Designing a nanobody against a phage antirepressor protein

The target is a phage antirepressor protein, or possibly one domain of it. The site is a largely hydrophobic surface formed by helices, strands and the end of the chain, with charged residues around it. The binder is a 124-residue nanobody.

Target sequence: METKIALFKGRRIRKALHNKEWWFVIADIVEVLTDSVQVGGYIKDMRRRDPELNKGWGQIATPLSIQTEGGVQQLNCANTERITI

Starting nanobody: DVQLVESGGGLVQPGGSLRLSCAYSGSSFIIFAMDWYRQAPGKERELVAGILGLGRGYADSTNYADSVKGRFTISRDSAKNTVYLQMNSLKPEDTAVYYCNAGALRGKTVYDYWGQGTQVTVSS

This is the structural model for those sequences.
Amino acid sequence: METKIALFKGRRIRKALHNKEWWFVIADIVEVLTDSVQVGGYIKDMRRRDPELNKGWGQIATPLSIQTEGGVQQLNCANTERITI
Amino acid sequence: DVQLVESGGGLVQPGGSLRLSCAYSGSSFIIFAMDWYRQAPGKERELVAGILGLGRGYADSTNYADSVKGRFTISRDSAKNTVYLQMNSLKPEDTAVYYCNAGALRGKTVYDYWGQGTQVTVSS
Repeated sequence: METKIALFKGRRIRKALHNKEWWFVIADIVEVLTDSVQVGGYIKDMRRRDPELNKGWGQIATPLSIQTEGGVQQLNCANTERITI
Repeated sequence: DVQLVESGGGLVQPGGSLRLSCAYSGSSFIIFAMDWYRQAPGKERELVAGILGLGRGYADSTNYADSVKGRFTISRDSAKNTVYLQMNSLKPEDTAVYYCNAGALRGKTVYDYWGQGTQVTVSS
């Protein structure tokens, strides 16, 4: 497993290659788009307000091993199939 | 490449409404987010509203600047490849050029694309 960085709006989005696809850390995307310092709380509130999102969360987010400053951690990631408008 | 075309701007009196459209097109990219920004003369460009697509076919996550909450609504129509900004109860301070910005994915890389902007003027 290799953790890499994509730049989005000059901000870092962590990503990993998994099963021959790129998967992106959801919290990093949300942080860039919302400028939130409490991303975990933001995502929890988002899921609470949207029952269909909450019901489908397991089909959107897949925990993957991602390098962090505190070592390798399991972080929720999405590939391109799971994040689109 | 992704192309973004804004429309729907114009002159409106205070208290009026406008609906902005951002039509997007392009091949080989996945659009995962669309934002509206605005820039008034002499000011920095600021985020107005955003939409993040989580799980195609589920629901979109939306967010708003405090100054527009309750007055503006972002929405999408994927069949028309268009994102909308409904602007109600317009105030002179909403006067700005409004830009759409797309977050796009292609393979390992994340891109952002900007439209050319559409002018909104709120004046008596």

Residues are numbered sequentially along each chain, without an antibody numbering scheme. At the start, the binder's CDR1 and CDR2 loops hydrogen-bond to the target's tail, R82 to I85, while CDR3 lies against target F8, W22 and F24. All structures and binding outcomes here are computed predictions, not measurements.

Each design makes a change in the binder and is compared with the reference, the best design so far, which begins as the starting nanobody.

1. Would I30→F make the binder better? Result: Probably not; predicted binding is worse. In CDR1, binder I30 rests against target T80 and T84, and phenylalanine touches the same pair. Elsewhere, binder D112 gains a salt bridge to target K9, while binder S78 loses its hydrogen bond to the backbone of target I85. The bulkier ring finds no new partner and may disturb the fit along the tail.

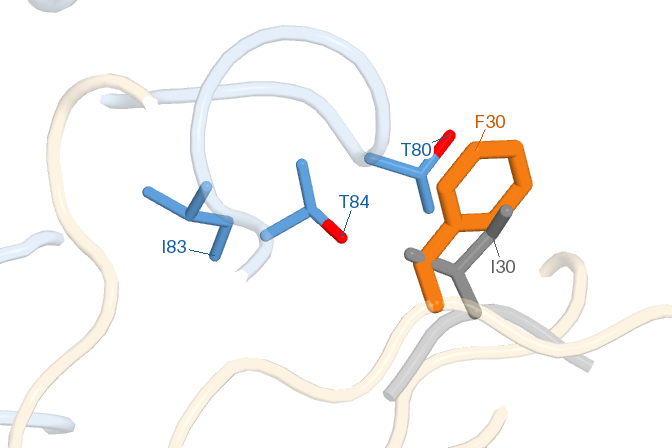
I30→F beside target T80, I83 and T84, with the old side chain gray, the new one orange and target residues blue. The close-ups each come from a single predicted structure, whose polar contacts are dashed; some don't hold up in repeat predictions, and the text doesn't count them.

2. True or false: G53→S would cost the binder some of its binding. Result: True; the predicted loss is large. Binder G53, in CDR2, makes a backbone-to-backbone hydrogen bond with target T84. With serine, the complex cannot be modelled reliably. Glycine lets backbones approach closely and adopts angles that other residues find costly, and this pairing may need either property.

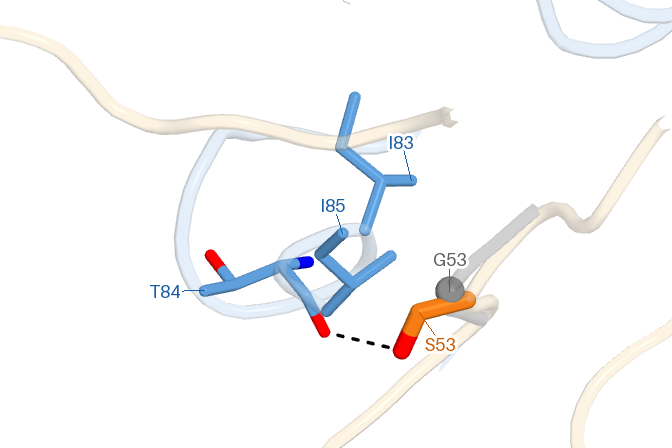
G53→S near target I83, T84 and I85.

3. Does F32→I strengthen the binder's hold on the target? Result: No, predicted binding gets much weaker. Binder F32, in CDR1, nestles among target F8, I29 and I83. The isoleucine variant has no dependable placement, so its contacts are unknown. Isoleucine is hydrophobic but smaller and branched, and probably cannot fill the space as a flat ring does.

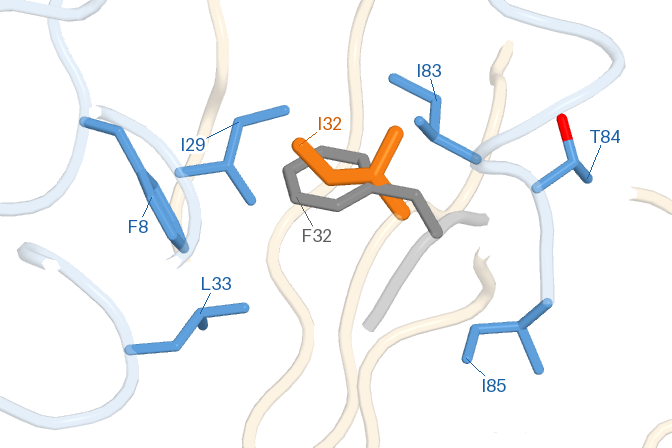
F32→I among target F8, I29, L33 and I83.

4. True or false: with F32→Y, the binder no longer binds as well as the reference. Result: True; it is predicted to bind far less well. Tyrosine keeps the ring that meets target F8, I29 and I83, yet the binding arrangement becomes uncertain. Its added hydroxyl may lack both room and a hydrogen-bond partner in these oily surroundings.

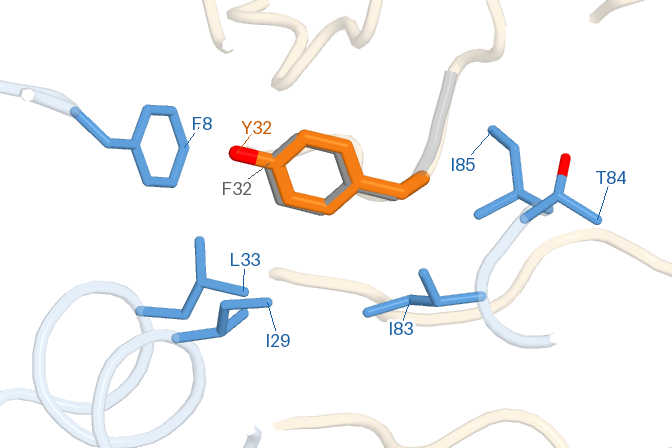
F32→Y, laid onto the earlier design's pose, among target F8, I29, L33 and I83.

5. Suppose you are deciding whether to order the D112→Y variant. Does it bind better or worse than the reference? Result: Worse; predicted binding drops sharply. Binder D112, in CDR3, touches target F8 and lies near target K9. An aromatic neighbour for F8 sounds reasonable, but no reliable complex emerges. Losing a negative charge near the lysine may contribute, as may the extra bulk.

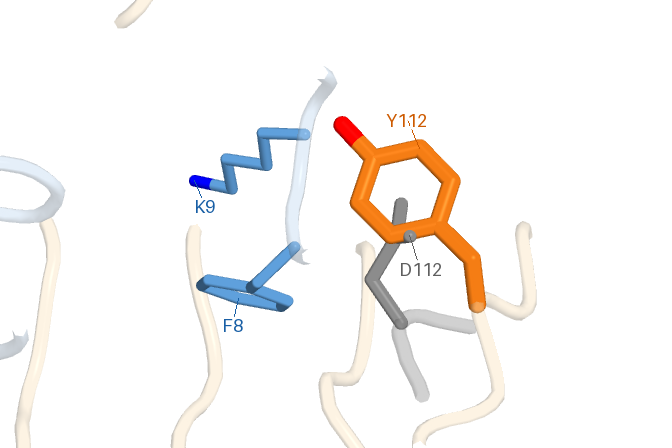
D112→Y beside target F8 and K9.

6. Would D112→L make the binder better? Result: Probably not; the prediction is worse, though less severely than with tyrosine. Leucine is close to aspartate in shape and could in principle suit target F8, but the binder's placement is again uncertain. Both replacements remove the carboxylate, which suggests that the charge near target K9 is useful.

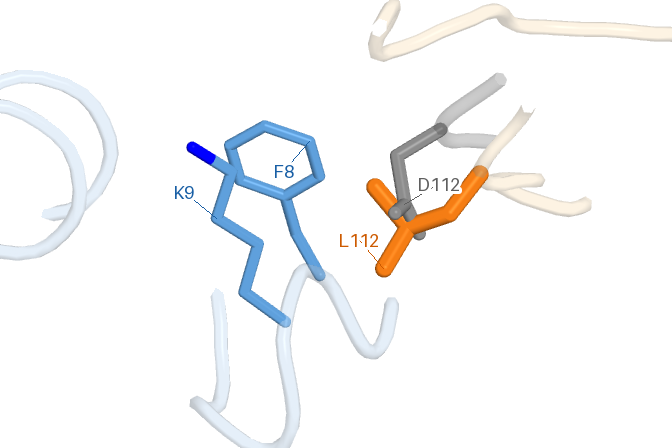
D112→L beside target F8 and K9.

7. True or false: L105→F would cost the binder some of its binding. Result: False; the predicted gain is large. In CDR3, binder L105 contacts target F24 and T80. Phenylalanine keeps both and also reaches target I29 and I83, apparently filling a hydrophobic hollow that leucine leaves partly empty. Elsewhere, binder A59 meets target L53 and binder D112 meets target K9, while binder Y58 loses a hydrogen bond to target Q59. This design becomes the reference.

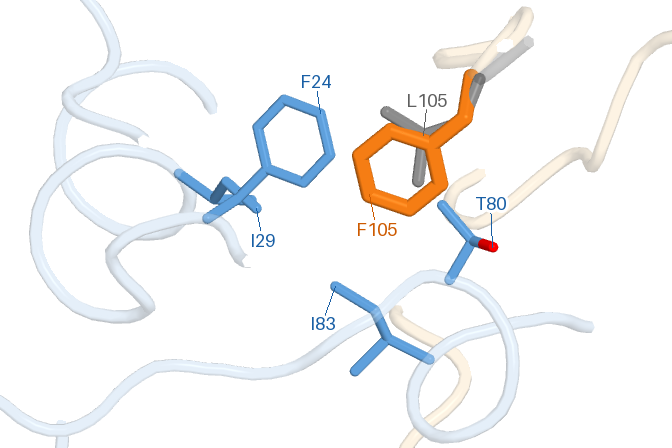
L105→F among target F24, I29, T80 and I83.

8. Does L54→K strengthen the binder's hold on the target? Result: No, binding is predicted to be much weaker. In the reference, binder L54 in CDR2 leans against target L53, a helix residue. Lysine leaves the complex poorly defined. It probably brings a charge, which prefers water, into a spot better served by leucine against leucine.

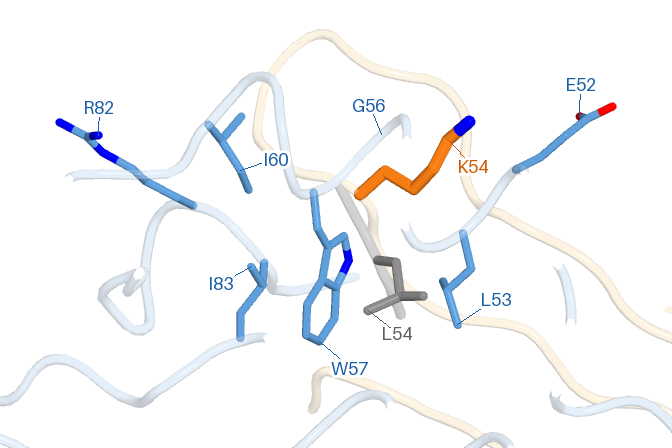
L54→K near target E52, L53, I60 and I83.

9. True or false: with G53→S, now alongside F105, the binder no longer binds as well as the reference. Result: True; predicted binding is far poorer. Binder G53 still pairs with the backbone of target T84 in the reference, and serine again yields no trustworthy structure. A better fit in CDR3 does not seem to relieve the need for glycine in CDR2.

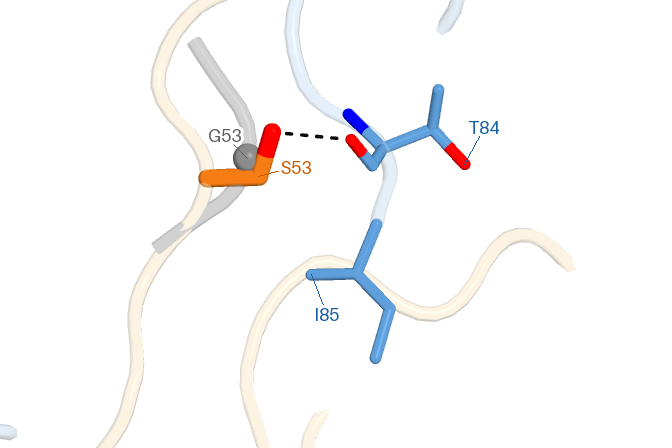
G53→S near target T84 and I85.

10. You are considering ordering the I31→T variant. Does it bind better or worse than the reference? Result: Worse; predicted binding falls steeply. The backbone of binder I31, in CDR1, hydrogen-bonds to target T84 and I85, and its side chain lies against I85. Threonine preserves the hydrogen bonds but loses the side-chain contact. It is probably too small and polar to cover the target's terminal isoleucine.

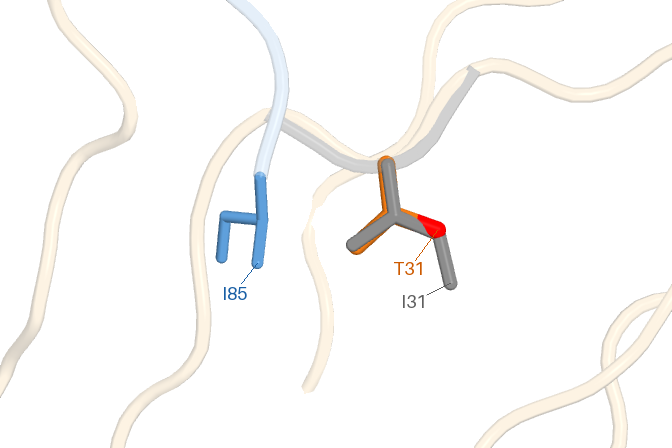
I31→T beside target I85.

11. Would F32→L make the binder better? Result: Probably not; it looks far worse in the prediction. Leucine replaces the ring held among target F8, I29 and I83, and the resulting model is too uncertain to read contacts from. Taken with isoleucine and tyrosine, this suggests a pocket that needs phenylalanine's particular size, flatness and nonpolar edge.

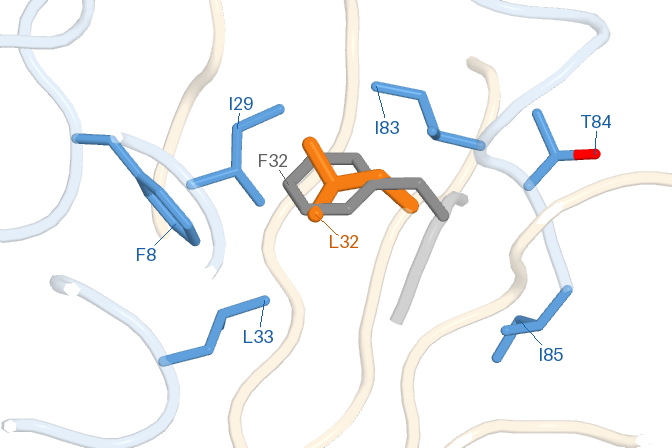
F32→L among target F8, I29, L33 and I83.

12. True or false: L54→Q would cost the binder some of its binding. Result: True; much of the predicted binding is lost. Glutamine puts a neutral amide where binder L54 meets target L53, and no convincing arrangement is found. Since both glutamine and lysine fare badly, the likely common cause is the loss of hydrophobic contact, with or without a charge.

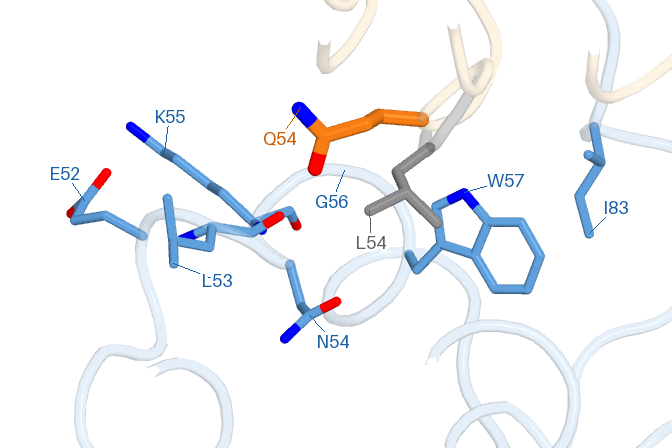
L54→Q near target E52, L53, G56 and I83.

13. Does I31→Y strengthen the binder's hold on the target? Result: No, predicted binding stays roughly where it was. Tyrosine retains the backbone hydrogen bonds to target T84 and I85 and, unlike threonine, the side-chain contact with I85. Binder I30 slips away from target T84. Position 31 seems to need enough nonpolar surface to cover I85, with some freedom of shape. The reference keeps isoleucine.

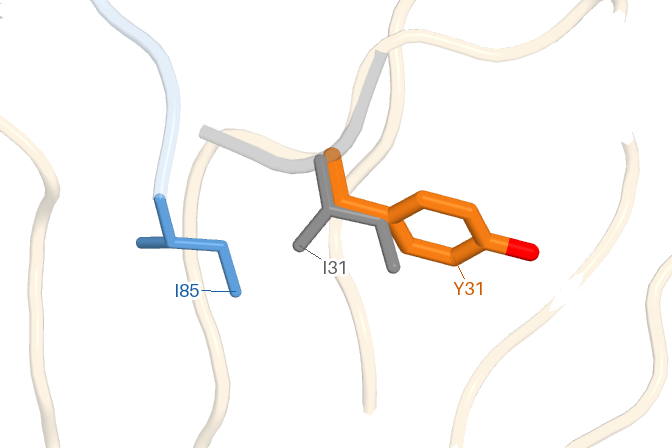
I31→Y beside target I85.

14. True or false: with G103→N, the binder no longer binds as well as the reference. Result: True; it is expected to bind less well. Binder G103, in CDR3, only grazes target F8. Asparagine contacts F8 more fully and hydrogen-bonds to target K9. However, binder I30 loses contact with target T84, binder F105 with target I83, and binder D112 with target F8. The added side chain seems to wedge its neighbours away.

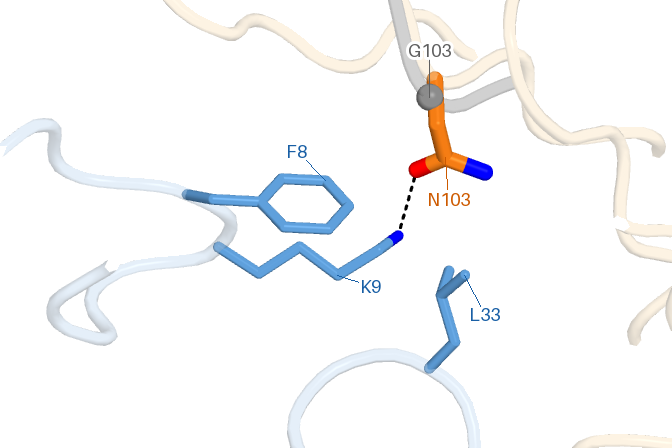
G103→N near target F8, K9 and L33.

15. Before you order the Y111→P variant, does it bind better or worse than the reference? Result: Better; predicted binding improves. At this CDR3 position, both tyrosine and proline merely brush target F8, so direct contact does not explain the gain. Elsewhere, binder D35 forms a salt bridge and binder Y37 a hydrogen bond with target K9, and binder R76 hydrogen-bonds to the backbone of target I85. Proline restricts the backbone and may hold the loop in a helpful shape. This design, with F105 and P111, becomes the reference.

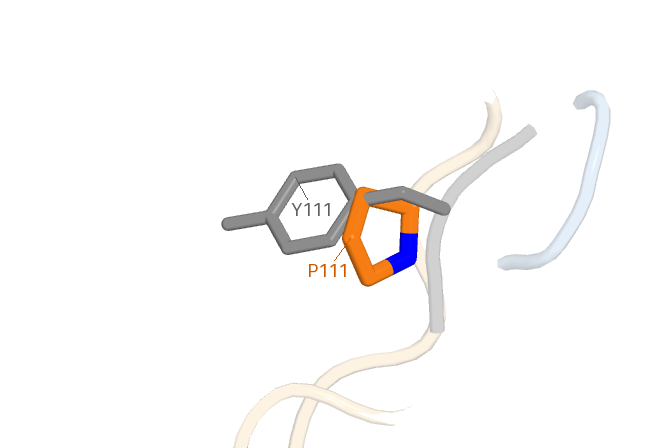
Y111→P, with no target residue close enough to be drawn.

16. Would F105→T make the binder better? Result: Probably not; predicted binding is far worse. Threonine still touches target F24 and T80 but falls short of I29 and I83. Binder G53 also loses its backbone hydrogen bond to target T84. Together with the leucine comparison, this points to a need for a large hydrophobic side chain here.

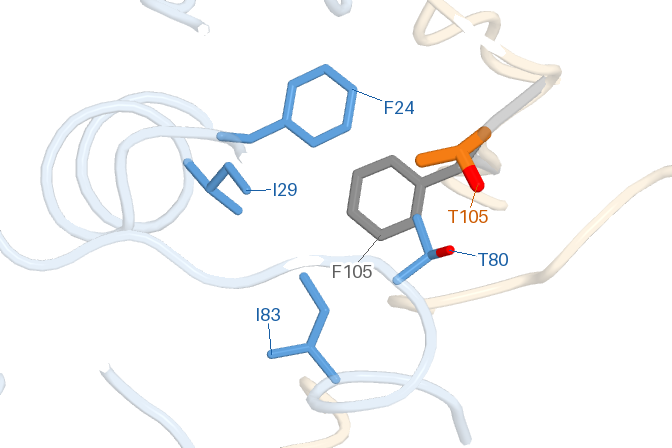
F105→T among target F24, I29, T80 and I83.

17. True or false: G103→E would cost the binder some of its binding. Result: True, and the computed loss is large. Glutamate might be expected to pair with nearby target K9, but the binder cannot be placed with any assurance. As with asparagine, there may be too little room for the side chain beside target F8.

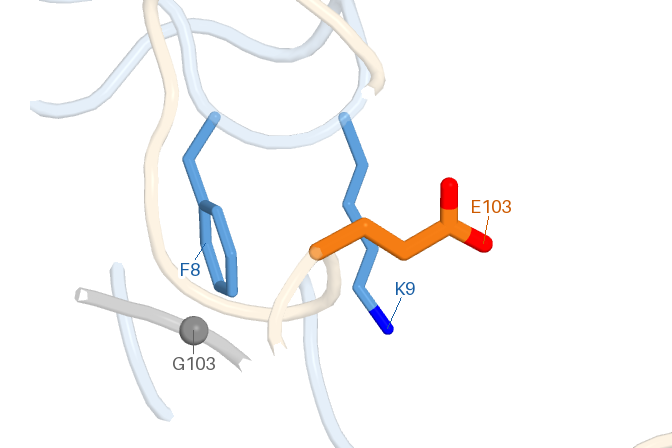
G103→E, laid onto the earlier design's pose, near target F8 and K9.

18. Does K108→D strengthen the binder's hold on the target? Result: Yes, it strengthens predicted binding. Binder K108, in CDR3, touches target W22 and hydrogen-bonds through its backbone to target K15. Aspartate keeps both interactions, settles against K15 and forms a salt bridge with it, although binder R76 loses its hydrogen bond to target I85. Replacing a like charge with an opposite one beside K15 probably accounts for the gain. This design becomes the reference.

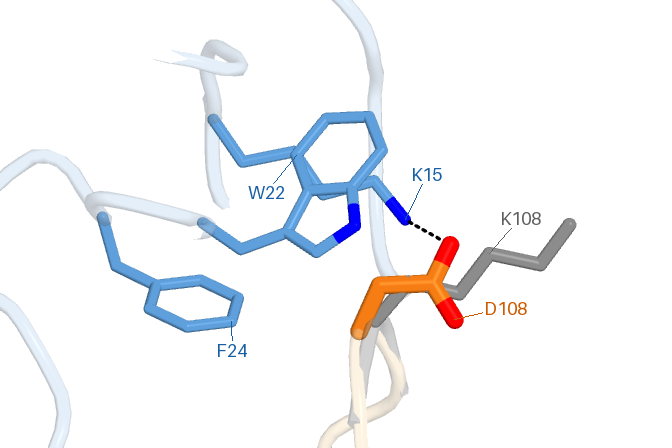
K108→D near target K15, W22 and F24.

The best design overall carries L105→F/Y111→P/K108→D. It is predicted to bind far better than the starting nanobody, and its interface is modelled with confidence.

Final nanobody: DVQLVESGGGLVQPGGSLRLSCAYSGSSFIIFAMDWYRQAPGKERELVAGILGLGRGYADSTNYADSVKGRFTISRDSAKNTVYLQMNSLKPEDTAVYYCNAGAFRGDTVPDYWGQGTQVTVSS

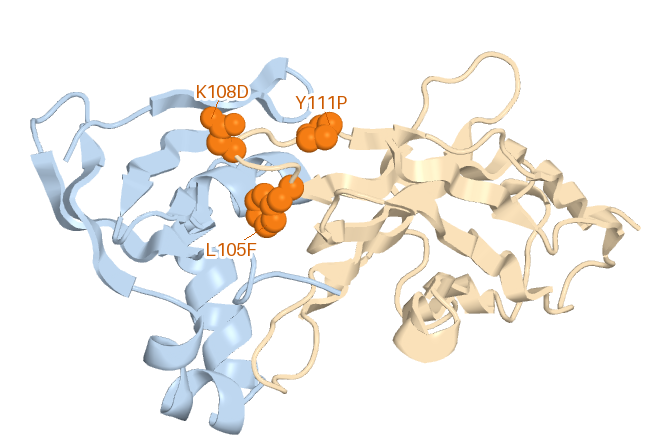
The whole final complex, with the target pale blue, the binder pale orange and the side chains that differ from the start as orange spheres.

What does this target want from a binder? The predictions favor a closely fitted hydrophobic centre, with phenylalanine at binder positions 32 and 105 covering target F8, F24, I29 and I83. They also favor leucine at binder 54 against target L53, and a sizeable side chain such as isoleucine or tyrosine at binder 31 against target I85. Binder I31, G53 and G55 hold the target's tail through backbone hydrogen bonds.

Around that centre, the predictions favor aspartates near the target's lysines: binder D108 for K15, and binder D35 and D112 for K9. Proline at binder 111 appears to help indirectly.

To preserve predicted binding, avoid adding side chains at binder G53 and G103, putting polar residues at 54, or using a small polar residue at 31 or 105. Phenylalanine at 30, uncharged replacements for D112 and even close substitutes for F32 are also disfavored.